Client: The target is the UPF0173 metal-dependent hydrolase CTN_1413 from Thermotoga neapolitana: MKITFLGHAAVLVEGKKNLIIDPFITGNPACPVKLEDLPKIDYILVTHGHGDHLGDAVEIAKKNDAIVISNYEICQYLGKKGVKTHAMHIGGSYLFDFGRVKMTPAVHGSGILDGENIIYGGNPGGFLITLEGKKIYHAGDTGLTKDMELLKEENVDVAFLPIGGNFVMDVEDAIRAVSMISPRKVVPMHYGTWEIIFADVELFKKKVEEMGVECVILEPGESLEL

The starting design is a 70-residue minibinder: MPDKDRPLSRRERARYREALLAIAADPRFSRRARRRLRRLARRFGGPGVTVRELFATERWMYRNGMIPDI

This is the structural model for those sequences.
């Protein structure tokens, strides 16, 4: 399977089914593609309700007849917009036709900005995806949490971790997260899209590789194979 | 820290111009805000835009709710 980083926190997974995680494409200054450049999307995974993650989920879902996987509250919101959904909660797990998805804990917010209102978007989360015998962890937006130690026993093949600071883990906390998770590979994300989330990604790479974890710095549009 | 006096590359300018235009097309924002975004997009289409100008643009957008809450 092929995993493409689309900038910020947007990740495309192409395999038996095509998944897109946190599809912030339109208005994302880091994203190198337009919506029309996306392949057919079967499932959309949304970690939380913030606009830089929920992104283009409605448009992608309607164009592709795709199913959105997210927490209950986000799925209710999207259902009112005519989107097909599969609701989960943090800690829940489900076997789809492509593989298993588990929603994992995150320490963040999830409010959905809709006009001038912030709508309750449930609890923020990450995703642990078991697909074609490989485990992909997308942390979503999170601070450092001891709950990440639960992932150590999962044998995570690739972890996408936010490192941009201010709203999410900074570099130092993300290094500690890698120690807790012990993935085969880590891909830093959610940094440098805007000034406020700037990070020294080379320091991150150096420190995690000193622990024996491969750090793959993907430029937007670049891919890795699992 | 980034060098704030560094000019943006042609590729960087094009990406930020397109991002500004995408936000300017969003009807959630006022006509005046969207017009300013289109002016900024034209500025980013020209040479000599620095990292300093980009950061000032981003801070204005952030204060006005135009960068998605993270």
């Amino acid at each position: 399977m092929k995993i493409t980083f689309l900038g910020h926190a947007a990740v495309l997974v192409e395999g038996k089914k095509n998944l897109i995680i946190d599809p912030f494409i339109t208005g994302n200054p880091a994203c190198p593609v337009k919506l029309e450049d996306l392949p057919k999307i079967d499932y959309i995974l949304v970690t939380h309700g913030h606009g830089d993650h929920l992104g283009d989920a409605v448009e992608i879902a309607k164009k592709n007849d795709a199913i959105v996987i997210s927490n209950y509250e986000i799925c209710q919101y999207l259902g009112k917009k005519g989107v097909k959904t599969h609701a989960m909660h943090i800690g829940g797990s489900y076997l789809f036709d492509f593989g298993r998805v588990k929603m994992t804990p995150a320490v963040h917010g999830s409010g959905i900005l809709d006009g001038e209102n912030i709508i309750y978007g449930g609890n923020p989360g990450g995703f642990l995806i078991t697909l074609e015998g490989k485990k992909i962890y997308h942390a979503g937006d999170t601070g450092l949490t001891k709950d990440m130690e639960l992932l150590k026993e999962e044998n995570v093949d690739v972890a996408f971790l936010p490192i941009g600071g201010n709203f999410v883990m900074d570099v130092e906390d993300a290094i500690r997260a890698v120690s807790m998770i012990s993935p085969r590979k880590v891909v830093p994300m959610h940094y440098g899209t805007w000034e406020i989330i700037f990070a020294d990604v080379e320091l991150f790479k150096k420190k995690v590789e000193e622990m024996g974890v491969e750090c793959v710095i993907l430029e937007p549009g670049e891919s890795l194979e699992l | 820290m980034p060098d704030k006096d560094r000019p943006l590359s042609r590729r960087e300018r094009a990406r930020y111009r397109e991002a500004l235009l995408a936000i300017a097309a969003d009807p959630r924002f006022s006509r005046r805000a969207r017009r300013r975004l289109r002016r900024l997009a034209r500025r980013f289409g020209g040479p000599g835009v620095t990292v300093r100008e980009l950061f000032a643009t981003e801070r204005w957008m952030y204060r006005n709710g135009m960068i998605p809450d993270i």

Where does it sit?

Consultant: Mostly on target loops. The binder's first helix lies against target G27, P29 and P32, and its third against target F167 and W194 to I196. Its tail reaches in among target H50, D52 and W194. Every structure and outcome here is computed, not measured. Each round is compared with the template, the best design so far.

Client: Take E to F at position 58, in the third helix. Is binding up, down or flat?

Consultant: Predicted slightly down. E58 rests against target W194 and hydrogen-bonds to the backbone of target E195. The variant has no reliable placement, perhaps because phenylalanine's side chain cannot form that bond.

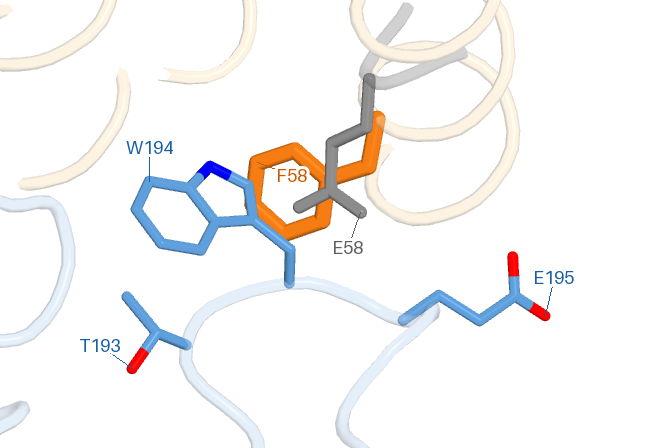
E to F at position 58 beside target T193, W194 and E195, with the old side chain gray, the new one orange and the target blue. Here and below, any dashes link polar atoms that lie close in one sampled model; the description keeps to bonds found in a majority of the models.

Client: With R to Y at position 15, in the first helix, does it hold on as well?

Consultant: No, it is expected to hold less well. R15 lies against target P32, whereas the tyrosine variant cannot be placed with confidence. A rigid ring may fit this loop less readily than a flexible chain.

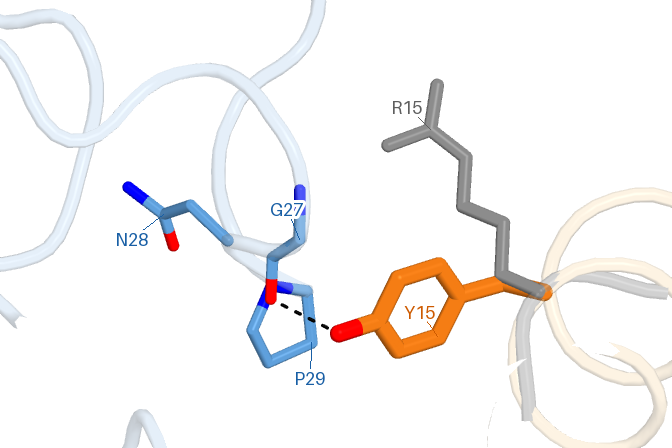
R to Y at position 15 near target G27, N28 and P29, with the old binder laid onto the new pose.

Client: Is I to A at position 23, in the same helix, beneficial, detrimental or neutral?

Consultant: Neutral, as modelled. Neither side chain steadily touches the target. Binder R15, E18 and R28 gain contacts with target P29, K34 and L113 respectively, while the tail loses packing against target G51 and D52. These shifts may cancel, and the template stays.

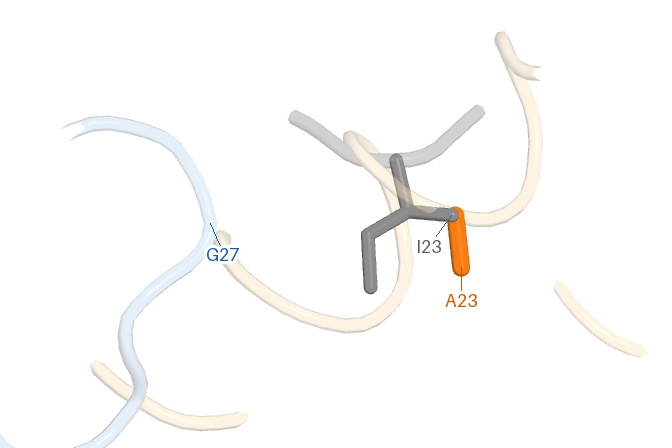
I to A at position 23, with target G27.

Client: And binding after A to L at position 19, also in that helix?

Consultant: Predicted down. A19 sits against target G27 and P29, and leucine leaves the pose uncertain. There is probably little room for more than a methyl group.

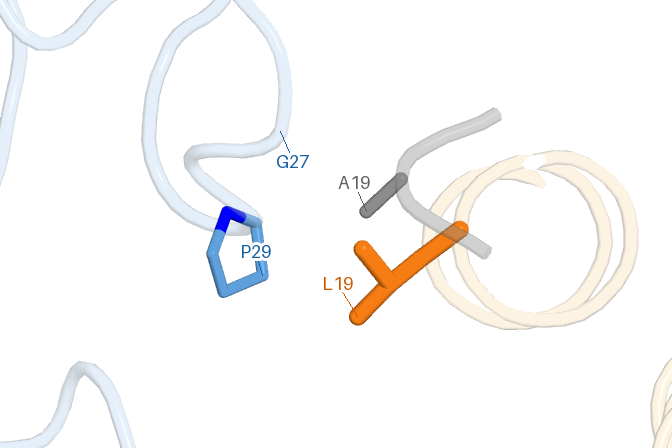
A to L at position 19, with target G27 and P29.

Client: Does it hold as well with E to D at position 58?

Consultant: Yes, and the prediction is even better, so this becomes the template. D58 keeps glutamate's contacts with target W194 and E195. Binder R59 now packs against target E195, and binder D69 gains a backbone hydrogen bond with target G51. The shorter side chain may let helix and tail settle more snugly.

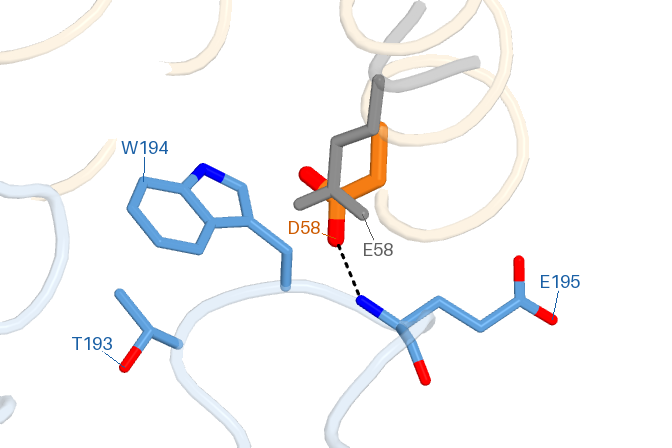
E to D at position 58, with target T193, W194 and E195.

Client: Which label fits D to H at position 69, in the tail?

Consultant: Neutral, by prediction, so D69 stays. Both residues touch target H50 and bond backbone to backbone with target G51. Histidine trades a side-chain hydrogen bond to G51 for one to H50, plausibly an even exchange, with mixed gains and losses elsewhere.

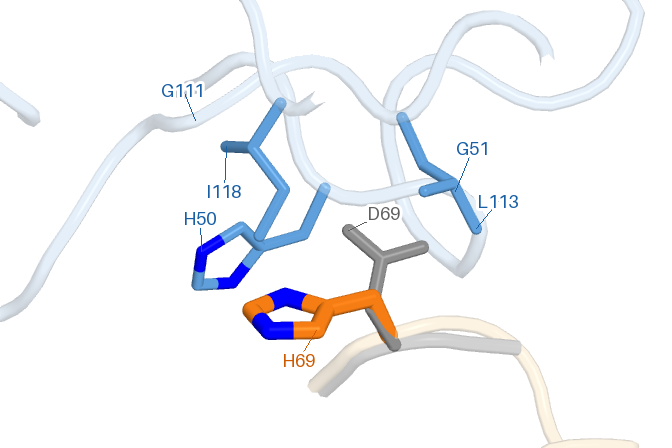
D to H at position 69, with target H50, G51 and L113.

Client: Which way does binding go with I to Y at position 67, in the tail?

Consultant: Down, in the model. I67 leans on target W194, and with tyrosine no dependable pose emerges. A compact aliphatic group may suit that tryptophan better than a long ring with a polar tip.

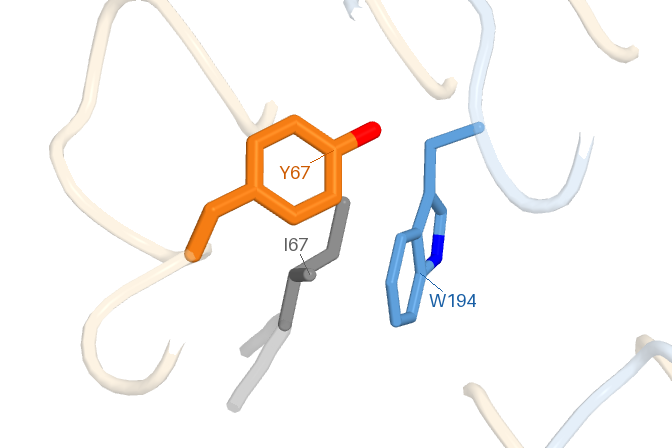
I to Y at position 67, with target W194.

Client: Does it hold as well with P to L at position 2, Y to F at position 16 and I to G at position 67 together?

Consultant: No, its predicted hold is far weaker. In the template, P2 in the opening loop touches target F198, Y16 in the first helix touches target P29, and I67 touches target W194. The variant has no trustworthy placement. Glycine removes a packing side chain, but no single mutation can be blamed.

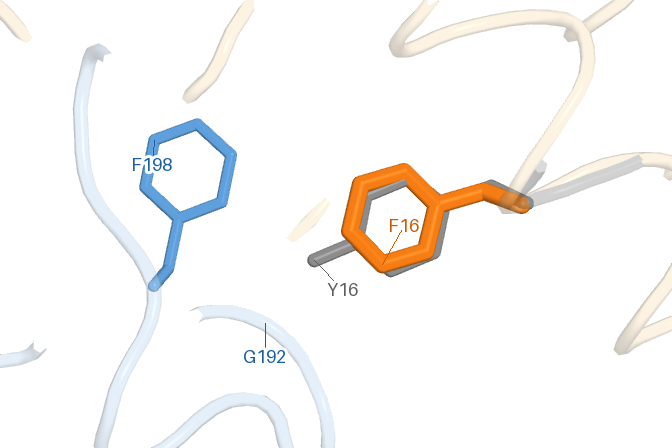
Y to F at position 16, with target G192 and F198 and the old binder laid onto the new pose.

Client: How would you label I to M at position 70, the tail's tip?

Consultant: Beneficial, as computed, and it joins the template. M70 keeps the contacts with target H50, D52, F167 and W194. It also reaches target H190 and I197, and its backbone bonds to target H108. Unbranched, flexible methionine probably follows this largely hydrophobic recess better.

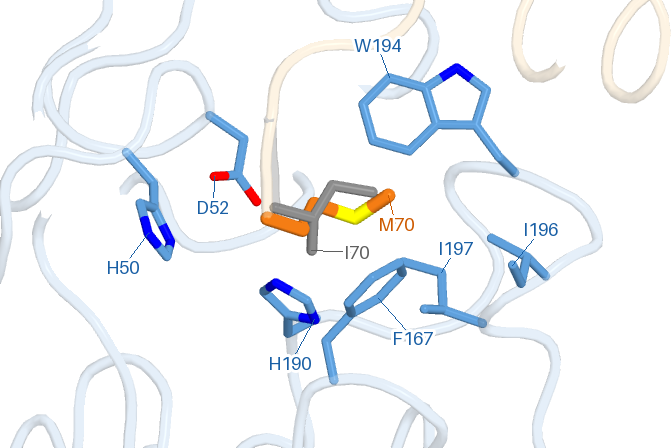
I to M at position 70, with target H50, D52, F167, H190, W194 and I197.

Client: Up, down or flat for D to P at position 69?

Consultant: Predicted flat, so the template is unchanged. Proline only grazes the target, giving up aspartate's hydrogen bonds to target G51, and binder M70 loses its bond to target H50. Binder R59 regains packing on target E195, but the contacts don't really explain why the losses cost so little.

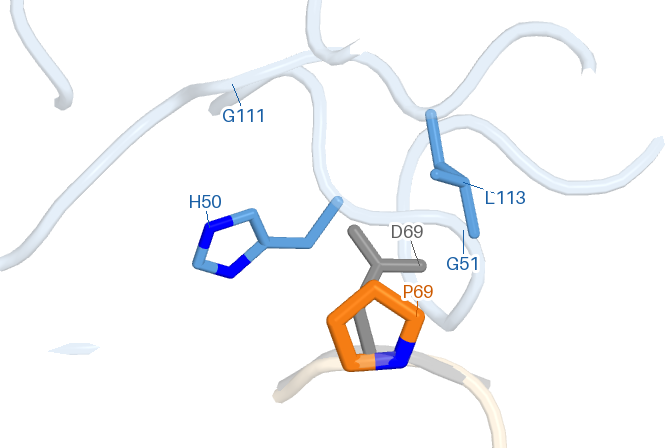
D to P at position 69, with target H50, G51, G111 and L113.

Client: With Y to H at position 16, is the hold as good?

Consultant: Yes, and modelled as better, making this the template. Histidine still rests on target P29, while binder R15 gains a hydrogen bond to that proline's backbone and touches target A30. The smaller ring may help its neighbor approach.

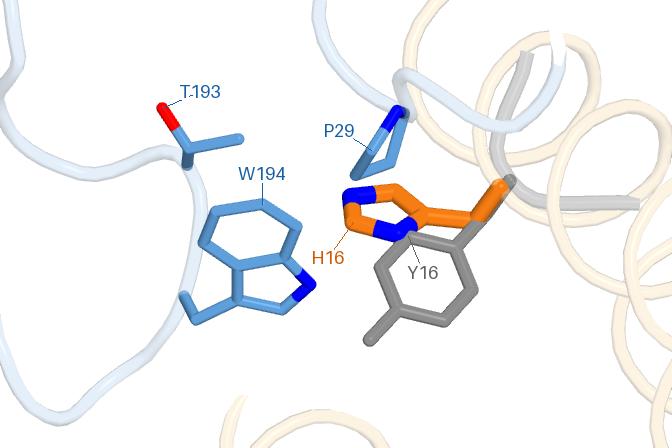
Y to H at position 16, with target P29, T193 and W194.

Client: What is the label for K to E at position 4, I to A at position 23 and M to L at position 66 together?

Consultant: Beneficial, by prediction, and all are carried forward. Positions 4 and 66 lie in loops, and none of the three steadily touches the target before or after. Elsewhere, binder R28 meets target G115, binder D58 packs against target E195, and binder D69 gains a backbone bond with target D52. Binder R15 leaves target A30 and P32. The effect looks indirect, and no mutation can take sole credit; A23 alone is neutral on the starting template.

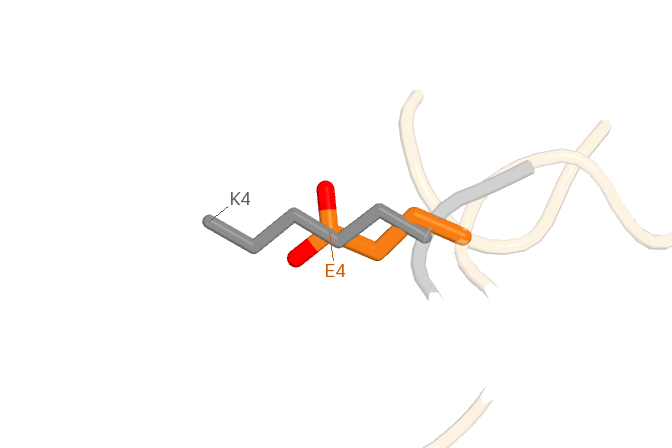
K to E at position 4, with no target residue near enough to draw.

Client: What happens to binding with D to Q at position 58?

Consultant: It is predicted to rise slightly, and Q58 enters the template. It keeps the contact with target W194 and the bond to the target E195 backbone, loses packing on E195, and adds a bond to the target T193 backbone. An amide both donates and accepts hydrogen bonds, which probably suits this exposed backbone.

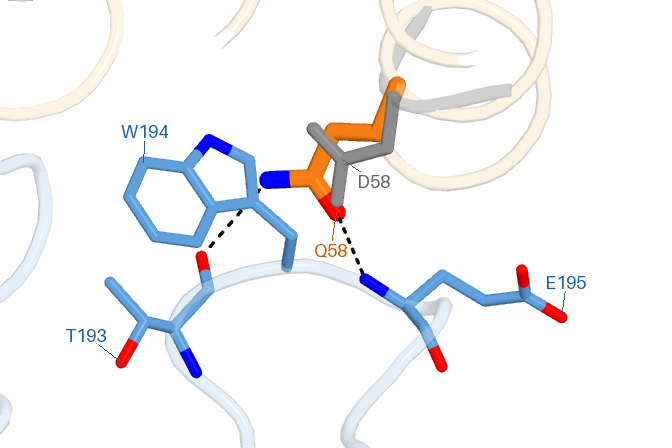
D to Q at position 58, with target T193, W194 and E195.

Client: Does it hold as well with H to M at position 16?

Consultant: No, the computed hold is weaker. Methionine only brushes target P29, where histidine packs. Binder R15 loses its bond to that proline and binder M70 loses target I197, though contacts appear with target P32 and K34. A compact ring seems to seat this helix better.

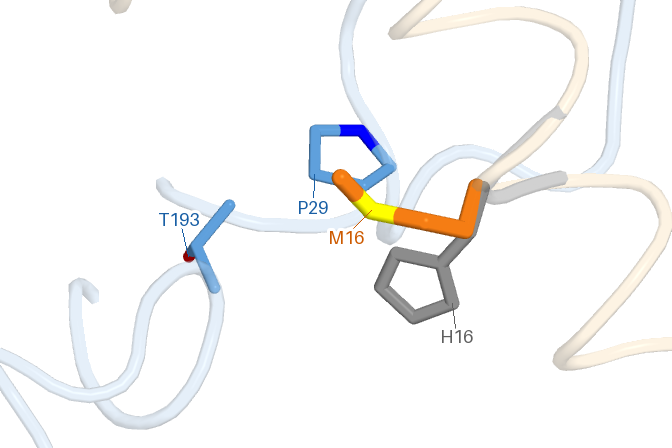
H to M at position 16, with target P29 and T193.

Client: Beneficial, detrimental or neutral for P to S at position 2?

Consultant: Strongly detrimental, in the prediction. P2 lies against target F198, and the serine variant has no convincing pose. Proline's rigid, nonpolar ring may both pack on the aromatic ring and steady the opening loop.

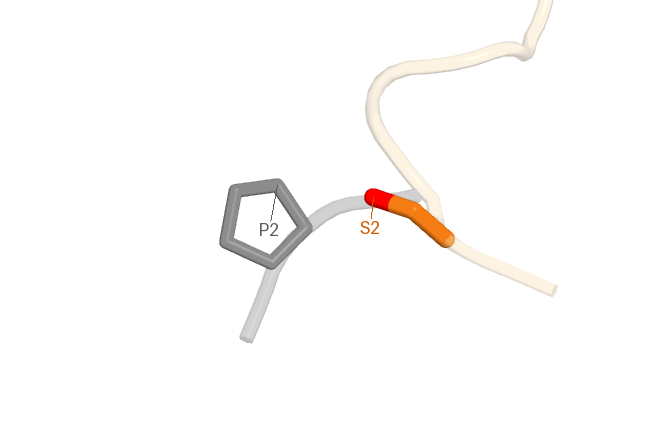
P to S at position 2, with the old binder laid onto the new pose and no target residue near enough to draw.

Client: Which design is best overall?

Consultant: The one carrying E4, H16, A23, Q58, L66 and M70. It has a confidently modelled interface and is predicted to bind far better than the start: MPDEDRPLSRRERARHREALLAAAADPRFSRRARRRLRRLARRFGGPGVTVRELFATQRWMYRNGLIPDM

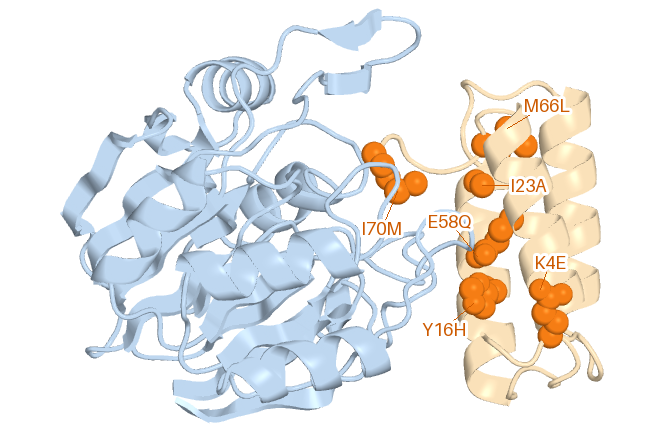
The whole final complex, with the target pale blue, the binder pale orange and side chains that differ from the start as orange spheres.

Client: So what does this target want from a binder?

Consultant: The predictions favor surrounding target W194 with binder I67, P68, a long, flexible hydrophobic residue at 70, and a polar residue at 58 that bonds to the target backbone, with glutamine narrowly ahead of aspartate. Binder F55, R59 and Y62 support that region but are untested. Against target P29, the predictions favor binder R15, a small ring at 16 and alanine at 19; against target F198, proline at binder position 2. Binder position 69 tolerates histidine or proline.

They argue against bulky replacements at binder positions 19 and 67, aromatic rings at 15 and, mildly, at 58, methionine at 16, and especially serine at 2.